# Side-chain choices in a minibinder for a putative acyl-CoA thioester hydrolase

The starting design is a 66-residue minibinder that lays its second strand and two helices against its target, a putative acyl-CoA thioester hydrolase.

Target sequence: MQKKKKFSRESLVTMTELVLPNDTNTLNNLMGGRLMHWMDIVSAIAAQKHSNRIVVTASADSISFGNPIQLGNVVTLRAHVTRAFNSSMEVHIMVSAEDIPSGKKVDTNRAFFTFVAVDQSGRPIDVPEVVPETEEEKELYASALRRRQLRLVLAKRMKPEEATELRSIFYPDEALATAEADTKAKK

Starting binder: LEISYSVSRNEDGDLELSVFPAKPASVSNDEDDDLAYVASLSPEELQEFKDTSFELADEVSEEFYQ

Computed backbone of the complex, before any changes:
Amino acid sequence: MQKKKKFSRESLVTMTELVLPNDTNTLNNLMGGRLMHWMDIVSAIAAQKHSNRIVVTASADSISFGNPIQLGNVVTLRAHVTRAFNSSMEVHIMVSAEDIPSGKKVDTNRAFFTFVAVDQSGRPIDVPEVVPETEEEKELYASALRRRQLRLVLAKRMKPEEATELRSIFYPDEALATAEADTKAKK
Amino acid sequence: LEISYSVSRNEDGDLELSVFPAKPASVSNDEDDDLAYVASLSPEELQEFKDTSFELADEVSEEFYQ
Repeated sequence: MQKKKKFSRESLVTMTELVLPNDTNTLNNLMGGRLMHWMDIVSAIAAQKHSNRIVVTASADSISFGNPIQLGNVVTLRAHVTRAFNSSMEVHIMVSAEDIPSGKKVDTNRAFFTFVAVDQSGRPIDVPEVVPETEEEKELYASALRRRQLRLVLAKRMKPEEATELRSIFYPDEALATAEADTKAKK
Repeated sequence: LEISYSVSRNEDGDLELSVFPAKPASVSNDEDDDLAYVASLSPEELQEFKDTSFELADEVSEEFYQ
């Protein structure tokens, strides 16, 4: 029996939020945790659309914090599944903020979230494969394996020497991209 | 629940945050290659992961905005 496939575009989700006072800190900037919560929501919906299953957030990585998002901005979050790995899915999120009165619009943040699909008993369940169509989707699909290996190394699930897609990062000039990641852990 | 995270600067100079629920050293499941063990975490542990992650995002974004 062949595994089901879905186009990457079938999981595209767009979410729009208005930044309200309760969303901001004392400088009237959108709180990073509030933004991350919105990213989690929009990306979980994308993963659910791809898998037709309930999903659990397994990681968030490369969450960039660029230009501040201010009170009264309209925030657009766009998410889609880039690649699936058995029961897990990588979701790419792009965020922009618009000041409607001035018409100024700025790309503000990017991130990748990983989700695991679960069945009704809570066990991981396989999801359809992703078919990329556009050149951007194909690049995200191709590079997703490198990102997955990095996140497994950072989660201490894969040794750096086993991450074949990352050898140039870990063994080029002795500059290791993940060296800072080992200095902080919380319980 | 143990949580791994990293903060770095990207090529554009923006701060980047990555967060993961770390697998406890006492748990050996080498078949769990997609972080699928998170499906076995309790609702309270998953909520702790998310709450801690949102707090970290608050801290990183505040550092950037100073």

Binder L15, L17 and V19 form backbone hydrogen bonds along target A60 to F65. The first helix sits by target A58, R148 and R157, while the second covers target M36 and F65. All structures are computer models, and all outcomes are calculated from them rather than measured. Each mutant is made from, and compared with, the best binder so far, called the template.

## 1. S6F, S61D and F64L

Binder S6 touches target A181, S61 meets target G32 and F65, and F64 lies against target G66. What follows from replacing all three?

Result: Predicted affinity is about the same, and the template stays. F6 meets target L154, L64 meets target F65, and D61 preserves serine's hydrogen bond to the target G32 backbone, perhaps limiting the disturbance.

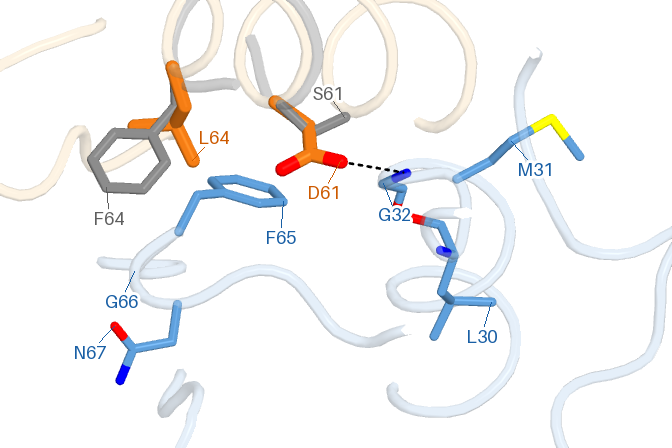
S61D and F64L near target G32, F65 and G66, with old side chains gray, new ones orange and target residues blue. Each close-up shows one of several predicted models, with close polar atoms joined by dashes; the discussion ignores those that don't recur across predictions.

## 2. F54L

In the second helix, F54 rests on target G33, M36 and H37. How does leucine compare?

Result: The calculation has no clear preference, so F54 stays. Leucine reaches the same residues, suggesting that this patch does not require an aromatic ring.

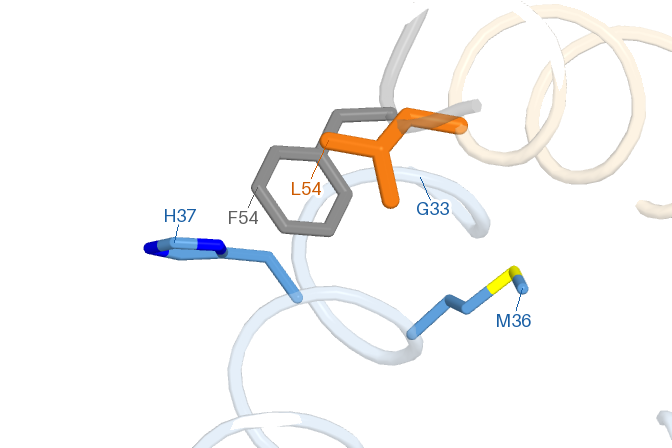
F54L beside target G33, M36 and H37.

## 3. K23P and F54Y

Binder loop residue K23 lies against the like-charged target R157, and F54 covers target G33, M36 and H37. What do proline and tyrosine do here?

Result: Predicted affinity holds steady, and neither edit is kept. P23 touches target A155, while Y54 retains the packing and hydrogen-bonds to target D40. That bond may merely replace one with water.

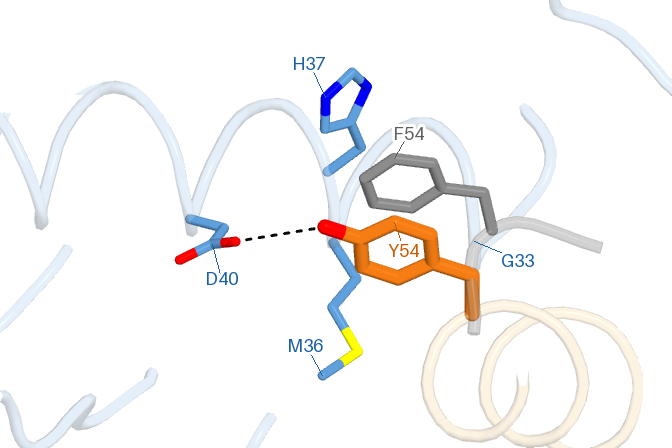
F54Y with target G33, M36, H37 and D40.

## 4. F20E

On the second strand, F20 contacts target S59, R151, L154 and A155. What happens when an acid replaces the ring?

Result: Predicted affinity increases, and this mutant becomes the template. Of those partners, E20 keeps only target S59. The contacts do not explain the gain, though a negative charge may suit the nearby target arginines.

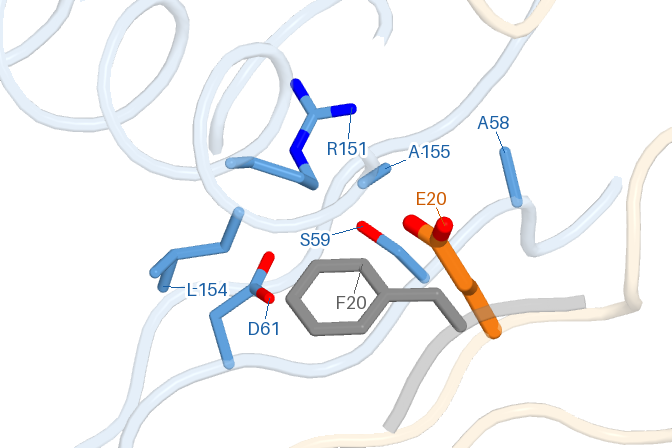
F20E among target S59, R151, L154 and A155.

## 5. V38F, A39V and L46P

First-helix V38 and A39 touch target A58 and P124 respectively, and second-helix L46 touches target V56. How do two larger side chains and a proline fare?

Result: The calculation strongly disfavors the mutant, which is dropped. It cannot be placed reliably on the target. Crowding or helix distortion by proline could be responsible, but no edit is tested alone.

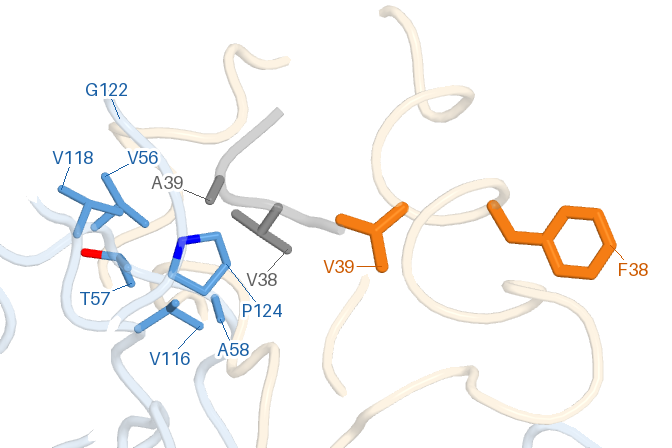
V38F and A39V laid onto the template's pose, near target V56, A58 and P124.

## 6. L17Y, D30L and L35F

Binder L17 pairs with the backbone of target S62 and I63, D30 grazes target R148, and L35 contacts target A58, T114 and R151. What does added bulk do?

Result: Predicted affinity changes little, leaving the template in place. Y17 adds packing against target M36, I63 and F65, F35 trades target R151 for R148 and L152, and L30 has no lasting partner. Losses elsewhere, including V19's packing against target A60, may offset the gains.

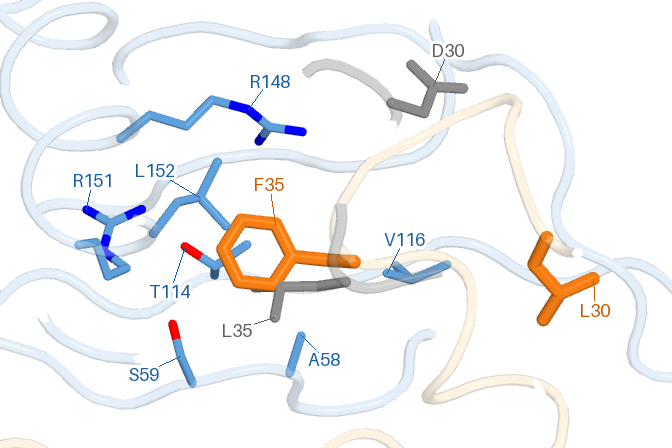
L35F and D30L near target A58, T114, R148 and L152.

## 7. V38E and S61A

Binder V38 touches target A58, while S61 touches target F65 and hydrogen-bonds to the target G32 backbone. What comes of adding a charge and removing a hydroxyl?

Result: The calculation favors the pair, and both edits enter the template. E38 adds a salt bridge to target R157, and A61 stays against target F65 without the hydrogen bond. Either charge pairing or alanine's preference for helices could account for the gain.

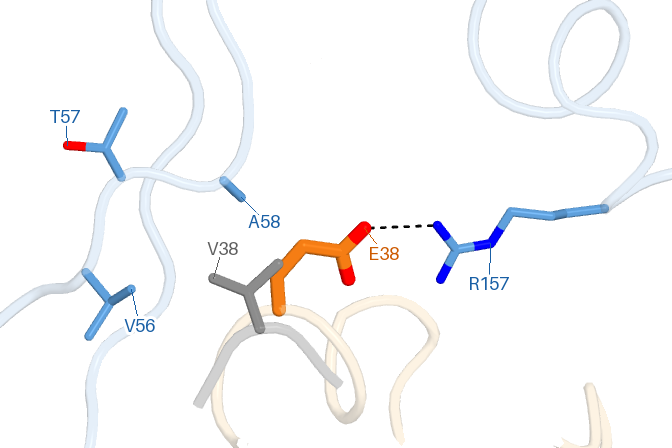
V38E beside target A58 and R157.

## 8. D34W, E38V and F64Q

Binder D34 forms a salt bridge with target R148 and a backbone hydrogen bond to target R157. E38 meets target A58 and R157, and F64 meets target F65 and G66. How does exchanging both acids and the ring play out?

Result: Predicted affinity increases, and all three edits carry forward. W34 lies against target A58 and R157, V38 keeps target A58, and Q64 keeps target F65. Binder E20 and E31 now form salt bridges with target R157. Packing around that arginine while pairing its charge may help, although the edits' contributions cannot be separated.

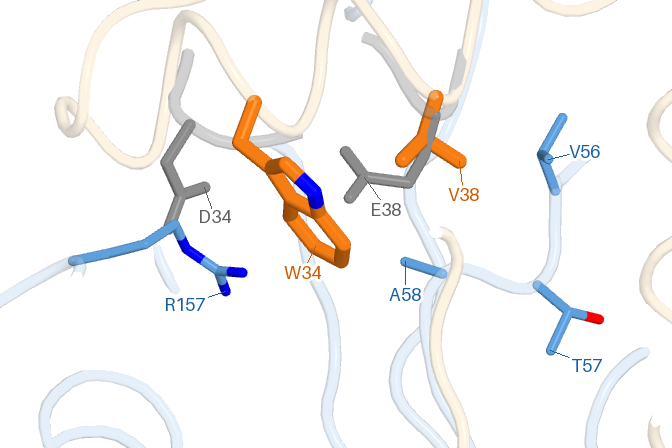
D34W and E38V near target A58 and R157, with the old binder laid onto the new pose.

## 9. E2R, E16V and Y65M

Binder E2 has no stable target contact, and E16 lies along target S62 to S64. Y65 covers target F65 to P68, hydrogen-bonding to that loop's backbone. What is the effect of replacing them?

Result: Predicted affinity is roughly level, so the template stands. R2 stays free, V16 touches target S62 and S64, and M65 meets target N29 and P68. Tyrosine's hydrogen bonds disappear, suggesting that they are dispensable in this combination.

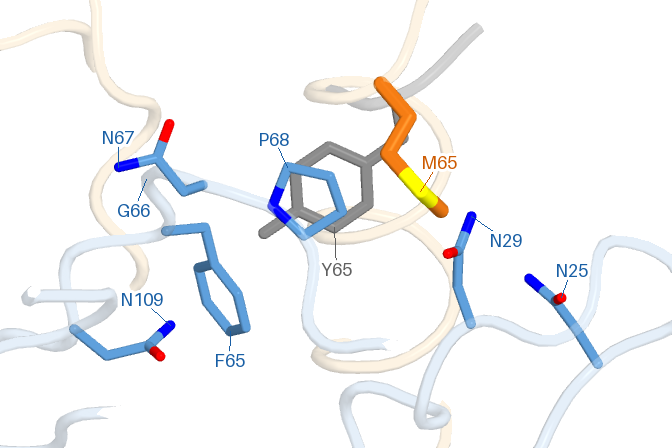
Y65M near target N29, G66, N67 and P68.

## 10. E2N

E2, in the binder's opening loop, has no regular partner on the target. Does removing its charge matter?

Result: The calculation rates both versions about equally, and E2 stays. Asparagine also finds no partner, which probably explains the tie.

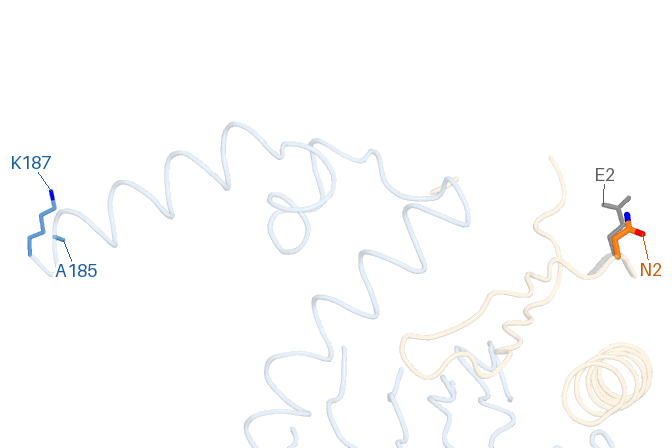
E2N with target A185 and K187.

## 11. S4Y and T52E

Neither first-strand S4 nor second-helix T52 consistently touches the target. What do longer side chains do?

Result: Predicted affinity barely moves, and neither edit is adopted. Y4 reaches target A155, while E52 remains unengaged. The added contact may be too peripheral to count.

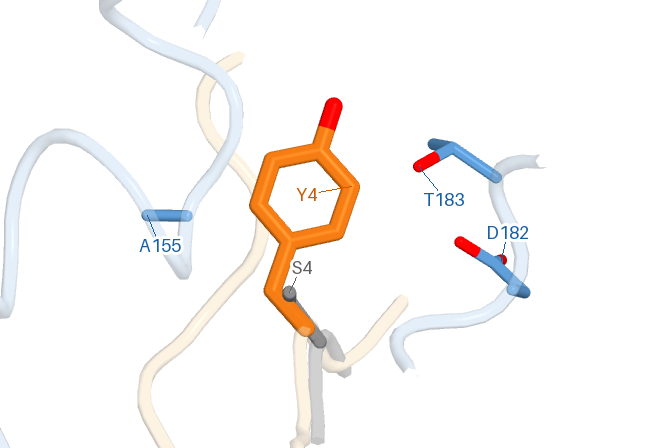
S4Y near target A155, D182 and T183.

## 12. L35N and L56D

First-helix L35 now rests on target S88 and V116, whereas second-helix L56 makes no sustained target contact. How do polar replacements fare?

Result: Predicted affinity decreases sharply, and both leucines stay. No dependable binding pose emerges. Since phenylalanine is tolerated at binder position 35 in mutant 6, that site may need a hydrophobic group, but D56 could also destabilize its own helix.

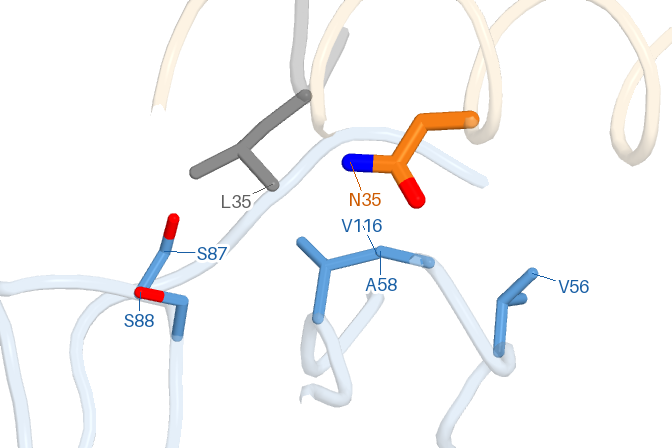
L35N laid onto the template's pose, near target S88 and V116.

## 13. L1M, E16V and A57L

Binder L1 has no settled target contact, E16 follows target S62 to S64, and second-helix A57 faces target G32 and M36. How does this trio of edits compare?

Result: The mutant is disfavored by the calculation and set aside. M1 stays free, V16 loses target I63, and L57 adds target I63 and F65. Because E16V is tolerated in mutant 9, crowding by L57 is the likeliest cause, though it is not isolated.

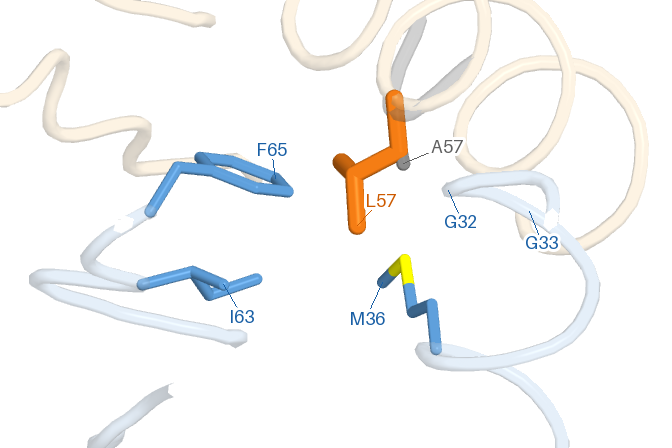
A57L among target G32, M36, I63 and F65.

## 14. E31D and W34Y

In the first helix, E31 touches target R148 and pairs with target R157, while W34 covers target A58 and R157. What happens with a shorter acid and a smaller ring?

Result: Predicted affinity is similar, and the template is retained. D31 forms salt bridges with both arginines and touches target L152, while Y34 keeps only target R157. Conserving the acidic and aromatic chemistry may be enough.

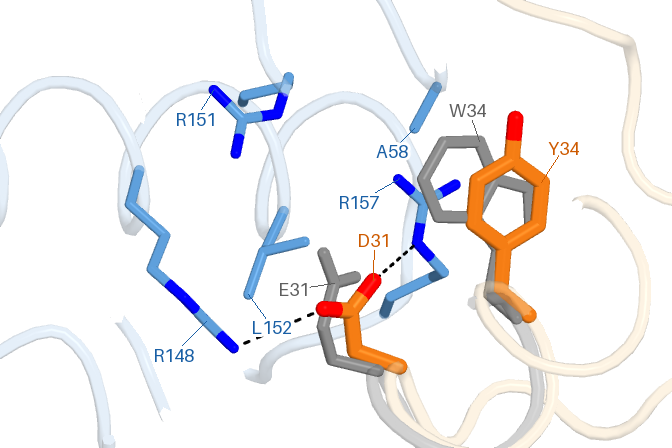
E31D and W34Y near target A58, R148, L152 and R157.

## 15. K23R and E31D

Binder K23 lies against target R157, and E31 meets target R148 and R157. What do two charge-preserving edits do?

Result: The calculation finds little difference, and neither is kept. R23 only brushes target A155 and K156, and D31 again bridges both target arginines. The extra salt bridge appears to add little here.

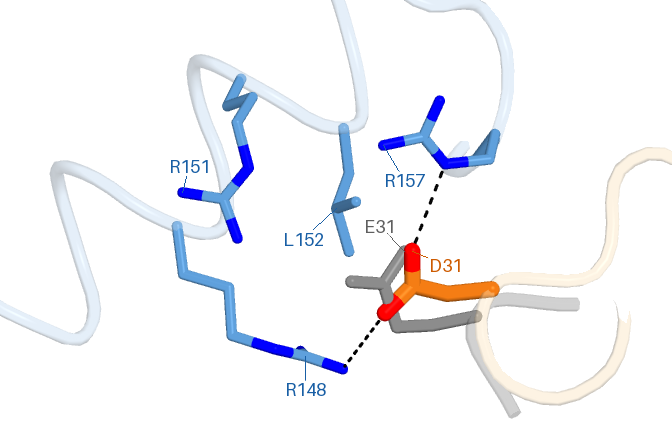
E31D with target R148, L152 and R157.

## The best design and what the target wants

Mutant 8 is the best overall, with predicted affinity far above that of the start. It carries F20E, D34W, S61A and F64Q, with position 38 back at valine.

Final binder: LEISYSVSRNEDGDLELSVEPAKPASVSNDEDDWLAYVASLSPEELQEFKDTSFELADEVAEEQYQ

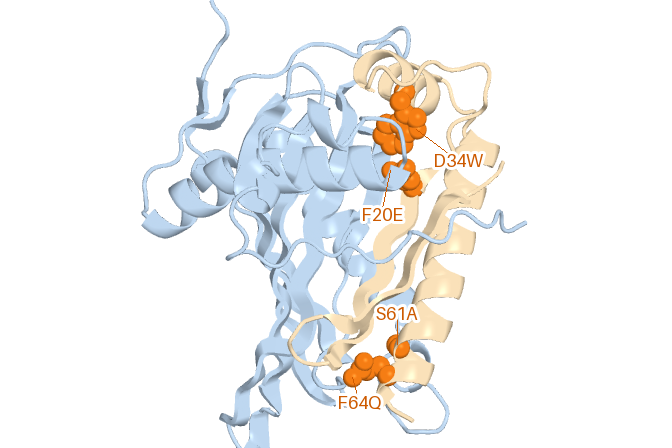
The final complex, with the target pale blue, the binder pale orange and side chains that differ from the start as orange spheres.

The predictions favor a binder that keeps L15, L17 and V19 paired with the target backbone and surrounds target R157 with acids at binder positions 20 and 31 and an aromatic ring at 34. Hydrophobic binder residues cover target V116 from position 35 and target M36 from position 54, where leucine serves about as well as phenylalanine. Small side chains at binder positions 57 and 61 appear to suit the surface around target G32 and F65, while positions 2, 64 and 65 accept varied chemistry.

The calculations disfavor bulk at binder positions 38 and 39 combined with proline at 46, polar replacements for L35 and L56 together, and probably a large residue at 57. Each warning comes from grouped edits, so the individual causes remain inferences.